# Minibinder mutations against the phosphatase PtpB

The target was the low molecular weight protein-tyrosine-phosphatase PtpB from Eubacteriales.

Target sequence: MNRYQKVIFVSTGGTCRSILAKAIYRNINTNEDLQIESRGLVVLFEEPVNPKAVAIAKSKGISIEDEKSEQLTMDDFGDDILVLVMTDLLKKKVYDEFENAVNVYSIREFAGEAIDVEAAYGGELTEYGSQFKYLEKLITIVKDKIEQDE

Starting binder: SEEEEVAELLREIKEEARSTPPLTREELRKGTKEVLKEHPEAKDIFILVRLSDSETLTPETLKEALELARSMGGKAREIAFQVLALAVKMRDS

Co-folded model of the target and the binder:
Amino acid sequence: MNRYQKVIFVSTGGTCRSILAKAIYRNINTNEDLQIESRGLVVLFEEPVNPKAVAIAKSKGISIEDEKSEQLTMDDFGDDILVLVMTDLLKKKVYDEFENAVNVYSIREFAGEAIDVEAAYGGELTEYGSQFKYLEKLITIVKDKIEQDE
Amino acid sequence: SEEEEVAELLREIKEEARSTPPLTREELRKGTKEVLKEHPEAKDIFILVRLSDSETLTPETLKEALELARSMGGKAREIAFQVLALAVKMRDS
Repeated sequence: MNRYQKVIFVSTGGTCRSILAKAIYRNINTNEDLQIESRGLVVLFEEPVNPKAVAIAKSKGISIEDEKSEQLTMDDFGDDILVLVMTDLLKKKVYDEFENAVNVYSIREFAGEAIDVEAAYGGELTEYGSQFKYLEKLITIVKDKIEQDE
Repeated sequence: SEEEEVAELLREIKEEARSTPPLTREELRKGTKEVLKEHPEAKDIFILVRLSDSETLTPETLKEALELARSMGGKAREIAFQVLALAVKMRDS
């Protein structure tokens, strides 16, 4: 029996970091019972994926061009739901906003790494490429840890 | 200083937003969709929520957002200022 039935990746706007994390995990995931989702902490209107994120993912064989941002809500928390946010600051914001927040960790904290996944917004394509590479490392560790807790 | 100028603009936003009842996140999401139909340029205000995570929130961007919000009337103005207040809250958290 799996410890978690769902893992949700969260960034501020839900248009880059969290979608990339979701796509990377889905690309290597072998557990068909695990739901892998992404959200933004603040999504006031549905937005497409950041075009530079689309380009970087495509260069690695991953298609995300049709993804859209989705708002994090109170329904996204539960004992069997793991919530991985991109930064320590975002973790604090989630706990501040949601009284029912549980199982919320920054992704670097969960993976045992020292550096947050900072926004690359407004940056060059190379910054998005570096972000993708770091997310690949983190997601590999995250997947192993989730499978160990099964 | 730039820091003092930003602080003053943020206070101005909070004061303007307090003139109307606070909106729920769902009301804001519905409101922004309606505003964008009539004021597509308001997207420049609404994306500031995402910038609240970074040091790129400058006096220039705040002044432009305030000017745009004030140029709108009625419900659109109310929505715009409630979104700006949310961006301030996200920055200060």

All structures and binding effects here were computed, so they are plausible estimates rather than measurements.

## I47T and A87M

Together, I47T and A87M were predicted to stabilize the complex greatly. In binder helix 3, Ile47 had only grazed the target, whereas threonine packed against target Pro48. In helix 5, Ala87 had lacked a steady contact, but the longer methionine reached target Leu44 and Phe45, plausibly extending the hydrophobic interface. The binder also shifted, trading several contacts and forming a salt bridge from its Asp53 to target Lys52, so neither mutation could be credited alone. This mutant became the reference, the best design so far.

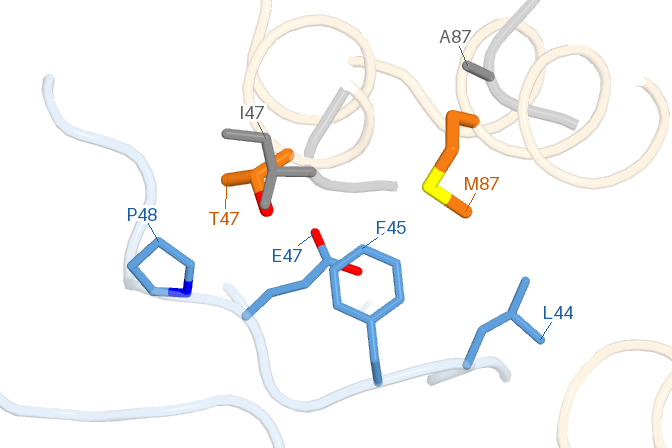
I47T and A87M near target Leu44, Phe45, Glu47 and Pro48, with the old binder laid onto the new pose (old side chains gray, new orange, target blue). Dashes in these pictures mark polar contacts in a single prediction; the discussion ignores those that don't recur across predictions.

## D53T

D53T was computed to be unfavorable. Asp53, in a binder loop, had paired with target Lys52 and rested against Gly123. Neutral threonine merely brushed the lysine, suggesting that the negative charge mattered.

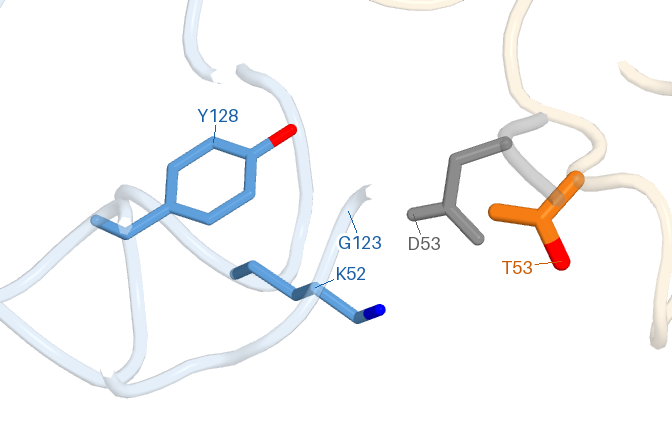
D53T with target Lys52, Gly123 and Tyr128.

## F46H, V83R and S93N

Combining F46H, V83R and S93N was predicted to destabilize the complex severely. Binder Phe46 (helix 3), Val83 (helix 5) and Ser93 (the C-terminus) had touched target Phe45, Leu44 and Thr12, respectively. The mutant could not be placed reliably, leaving its contacts unknown. Putting polar or charged groups against two hydrophobic residues was a possible cause.

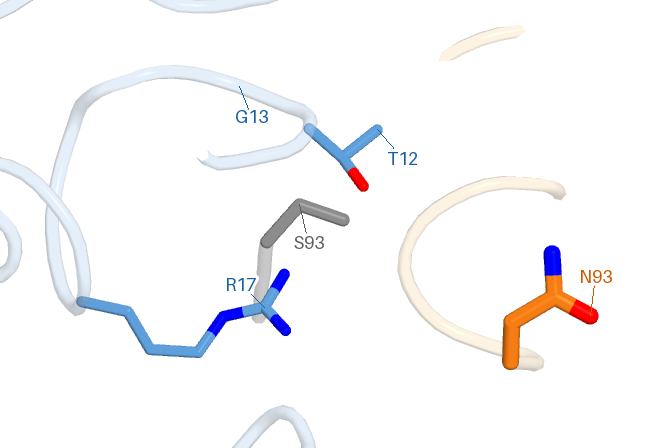
S93N near target Thr12, Gly13 and Arg17, with the mutant laid onto the earlier pose.

## K43L

K43L was computed to be favorable. Both lysine and leucine at this helix 3 position packed against target Phe45, and binder Asp92 gained contact with target Tyr121. Leucine may have offered the ring a better hydrophobic surface, although the contacts hardly distinguished the two. The mutant became the reference.

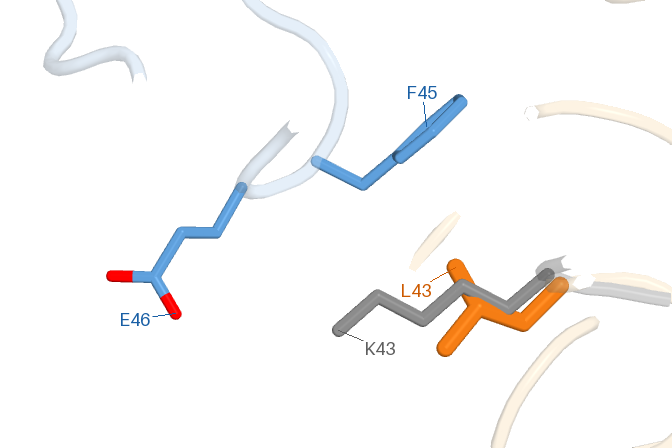
K43L with target Phe45 and Glu46.

## L36Y

A large destabilization was predicted for L36Y. Tyrosine in helix 2 still touched target Phe45, as leucine had, but binder Phe46 lost its contact with that ring. The bulkier side chain probably crowded the site, a cost that new contacts with target Gln71, Thr15 and Gly122 did not offset.

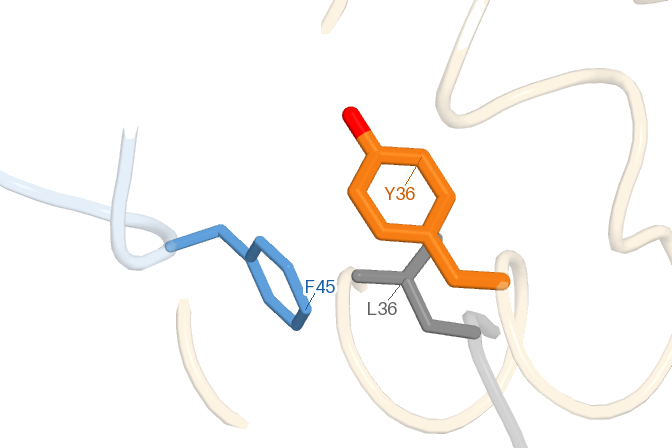
L36Y with target Phe45.

## F46Y

The calculation rated F46Y unfavorable. Both helix 3 side chains lay against target Phe45, so the contacts did not explain the loss. The added hydroxyl may have been poorly suited to these hydrophobic surroundings.

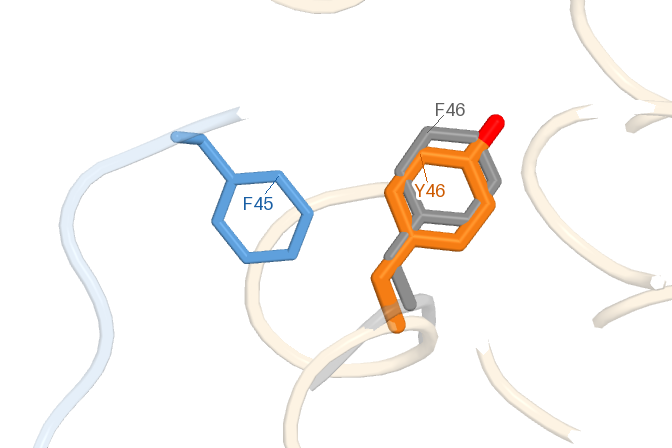
F46Y with target Phe45.

## L86V

L86V left predicted stability essentially unchanged. Valine preserved the helix 5 contact with target Leu44, suggesting that a smaller aliphatic residue sufficed. The reference kept Leu86.

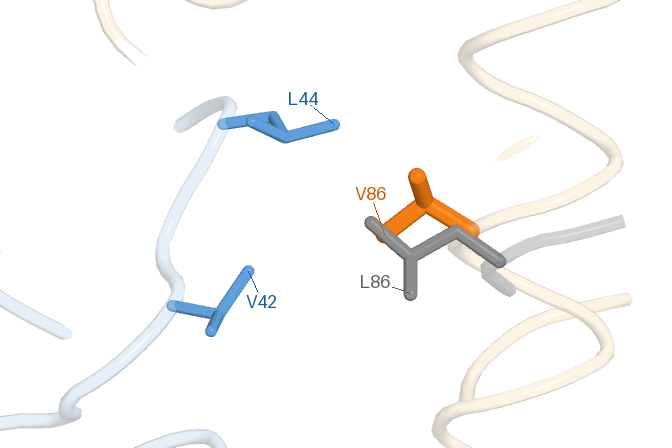
L86V with target Val42 and Leu44.

## R29K and L86Y

The pair R29K and L86Y was computed to be highly unfavorable. Arg29 in binder helix 2 had packed against target Leu44 and Gln71, and binder Leu86 also against Leu44. No dependable binding arrangement emerged for the mutant. Lysine's shorter reach, tyrosine's bulk or both could have disturbed the fit around Leu44.

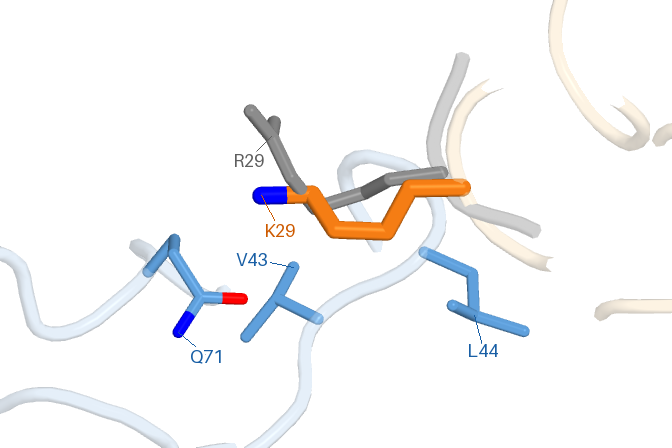
R29K with target Val43, Leu44 and Gln71.

## R25K and E55G

R25K with E55G was computed to be about neutral. Lysine in helix 2 retained arginine's contact with target Val42 and salt bridge to Glu97, adding a hydrogen bond to the Leu41 backbone. Glycine in the binder loop removed a negative charge near target Glu124 but made no steady contact. The effects may have been small or offsetting, and neither mutation was kept.

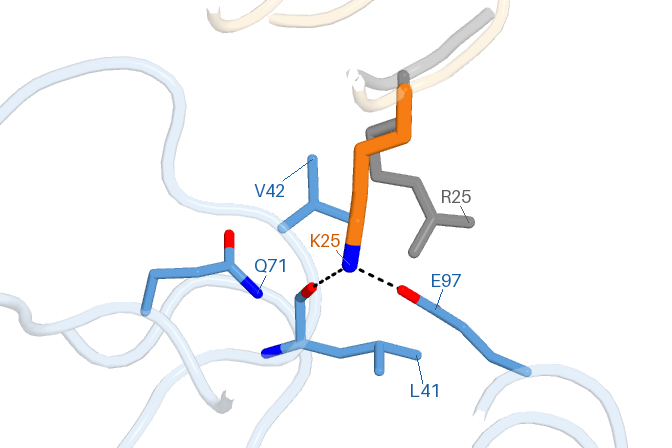
R25K with target Leu41, Val42, Gln71 and Glu97.

## L51R and D53N

L51R and D53N together were predicted to destabilize the complex strongly. Leu51 in binder helix 3 had packed against target Pro48, while arginine only skimmed Pro48 and Glu47. Asparagine at 53 lost the salt bridge to target Lys52, and the binder's Thr47, Asp92 and Ser93 also lost contacts. As with D53T, removing the acid probably contributed, though its share was not isolated.

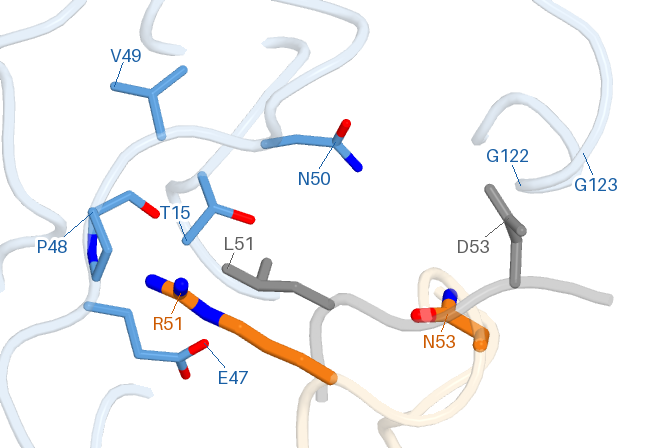
L51R and D53N with target Thr15, Glu47 through Asn50, Gly122 and Gly123.

## S54F

S54F came out as highly unfavorable in the calculation. Ser54 in the binder loop had lightly touched target Gly122. Phenylalanine instead packed against target Pro51 and Lys52, and the binder shifted, losing its Arg50 hydrogen bond to Thr15, Asp53 salt bridge to Lys52 and Asp92 contact with Tyr121. The ring apparently did not fit the previous arrangement.

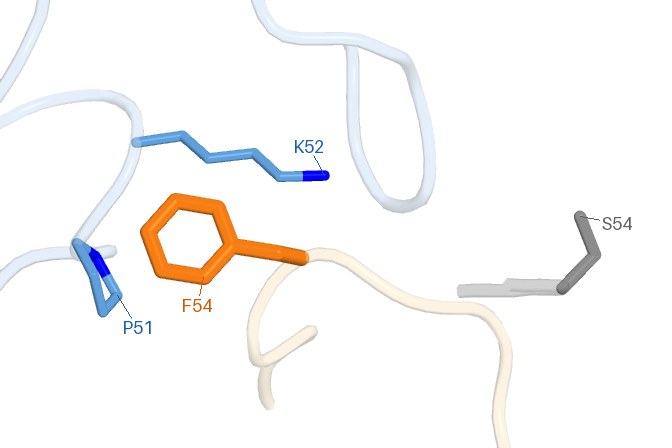
S54F near target Pro51 and Lys52, with the old binder laid onto the new pose.

## F46A

F46A was predicted to destabilize the complex. Alanine still touched target Phe45, presumably over less surface, and binder Asp92 lost contact with target Tyr121. Alongside F46Y, this suggested that position 46 preferred a large, wholly nonpolar side chain.

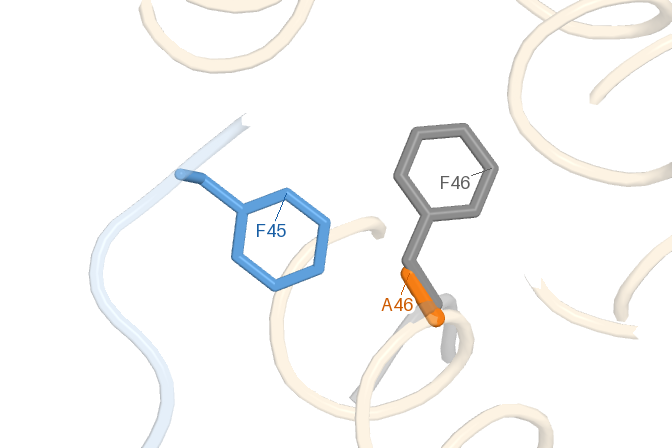
F46A with target Phe45.

## R50H and L51Q

The helix 3 pair R50H and L51Q was predicted to stabilize the complex. Histidine replaced arginine's salt bridge to target Glu47 with a hydrogen bond and gave up the bond to Thr15. Where leucine had simply packed against target Pro48, glutamine touched Thr15 and hydrogen-bonded to Glu47 and the backbones of Pro48 and Asn50. Its amide seemed well matched to this loop's polar groups, although the mutations were not tested separately. Both entered the reference.

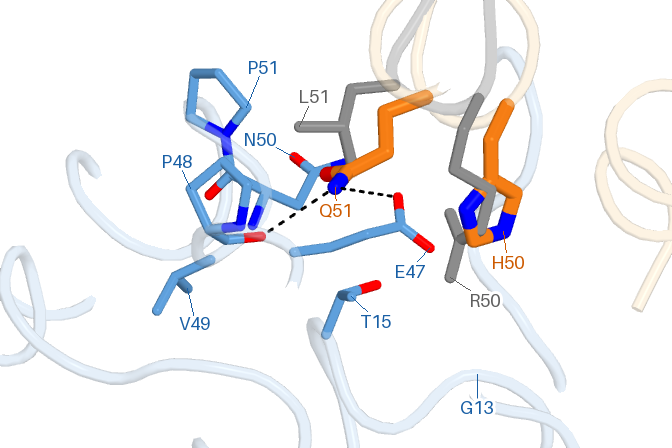
R50H and L51Q with target Gly13, Thr15 and Glu47 through Pro51.

## Q51F

Q51F was computed to be unfavorable. The ring packed broadly against target Thr15 and Pro48 through Pro51, and binder Thr47 gained contacts, but glutamine's hydrogen bonds disappeared. Those bonds appeared to be worth more than the added packing.

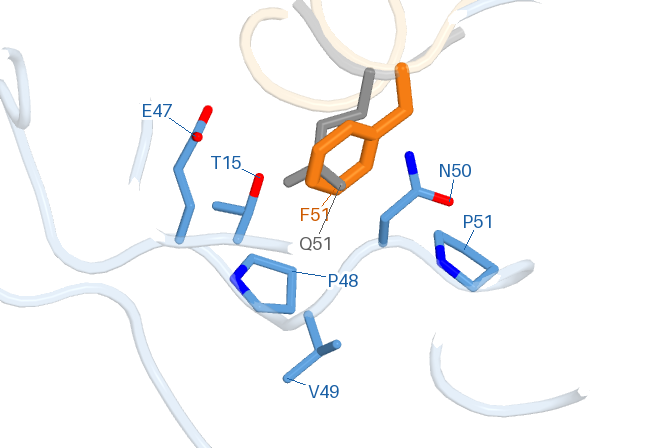
Q51F with target Thr15 and Glu47 through Pro51.

## R25E, L43I and R91V

For R25E, L43I and R91V combined, the prediction was severe destabilization. Glutamate at 25 turned a salt bridge with target Glu97 into a likely repulsion. Isoleucine at 43 stayed against target Phe45, while valine in helix 5 lost Arg91's packing and hydrogen bond with target Tyr121. The binder moved, gaining some contacts but losing packing at its Thr32, Thr47 and His50. The charge reversal and the lost tyrosine contact were both plausible causes.

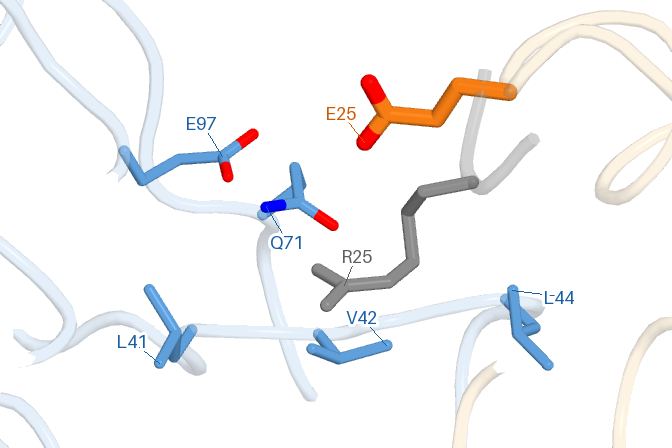
R25E with target Leu41, Val42, Leu44, Gln71 and Glu97.

## R25L, L43R and S93D

R25L, L43R and S93D were jointly computed to be favorable. Leucine at 25 gave up the salt bridge to target Glu97 and made only glancing contacts, so that bridge appeared dispensable. Arginine at 43 kept the packing against target Phe45 and added a hydrogen bond to the Glu46 backbone. The binder's terminal Asp93 retained serine's contacts with target Thr12 and Arg17 and added a salt bridge to target Lys93.

Binder Ser54 also formed a backbone hydrogen bond with target Tyr121, and binder Glu55 paired with target Lys52. These polar gains may have outweighed the losses, though no single mutation could be credited. All three entered the reference.

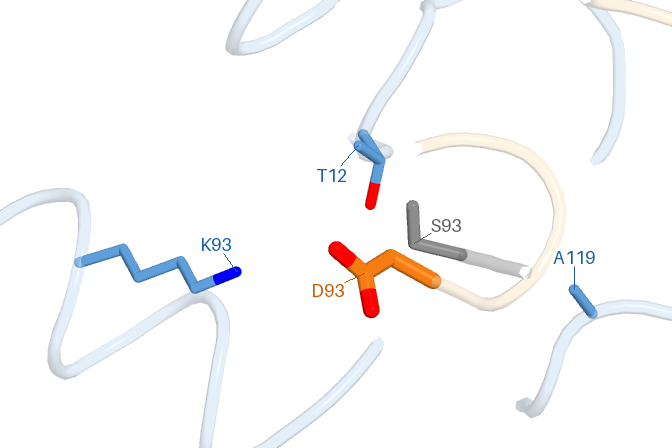
S93D with target Thr12, Lys93 and Ala119.

## Q51F and E55A

Q51F combined with E55A was predicted to destabilize the complex. Phenylalanine again exchanged hydrogen bonds for packing, while alanine lost the salt bridge to target Lys52. Binder Ser54 also lost its bonds to target Tyr121 and Gly122. Since Q51F alone had been unfavorable, the role of E55A remained unclear.

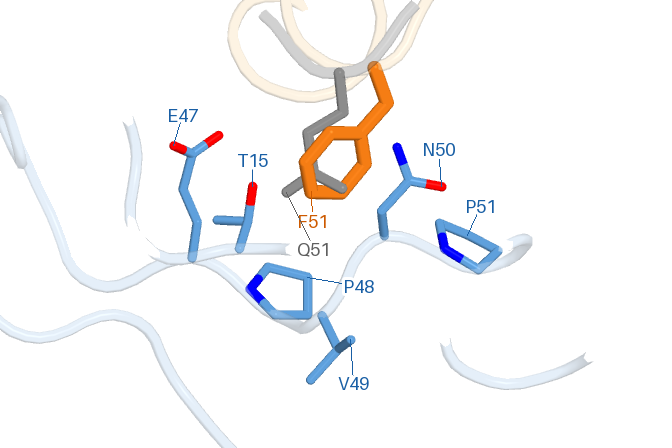
Q51F with target Thr15 and Glu47 through Pro51.

## Final design

The best design carried R25L, K43R, I47T, R50H, L51Q, A87M and S93D. Its interface was modelled with confidence, and its complex was predicted to be far more stable than the starting one.

Final binder: SEEEEVAELLREIKEEARSTPPLTLEELRKGTKEVLKEHPEARDIFTLVHQSDSETLTPETLKEALELARSMGGKAREIAFQVLALMVKMRDD

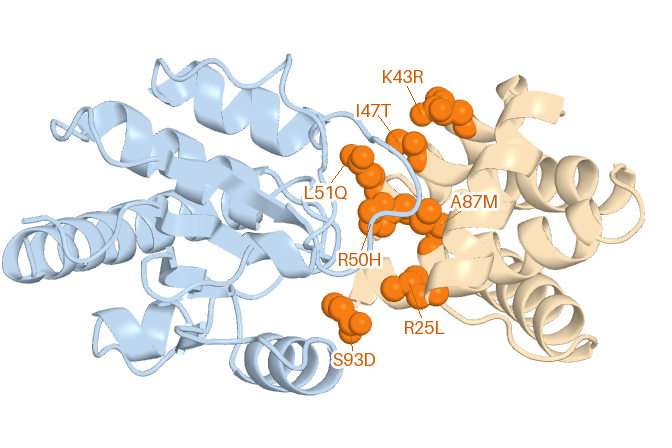
The final complex, with the target pale blue, the binder pale orange and side chains differing from the start shown as orange spheres.

## What the predictions favored

The predictions favored close hydrophobic packing around target Val42, Leu44 and Phe45, supplied by binder Leu36, Phe46, Val83, Leu86 (or valine), Met87 and Met90. Binder Arg29 and Arg43 combined packing on this loop with hydrogen bonds to its backbone.

Beside that patch, the favored design placed Thr47 against target Pro48 and used the hydrogen-bonding side chains His50 and Gln51 at target Glu47 and the neighboring backbone. Acids at binder positions 53 and 93 met target Lys52 and Lys93, while binder Ser54 and Arg91 held target Tyr121.

The predictions argued against tyrosine at binder position 36, tyrosine or alanine at 46, phenylalanine at 51 or 54, and removing the charge at 53. With less certainty, because they appeared only in combinations, they also discouraged arginine at 83, tyrosine at 86 and an acid at 25 facing target Glu97.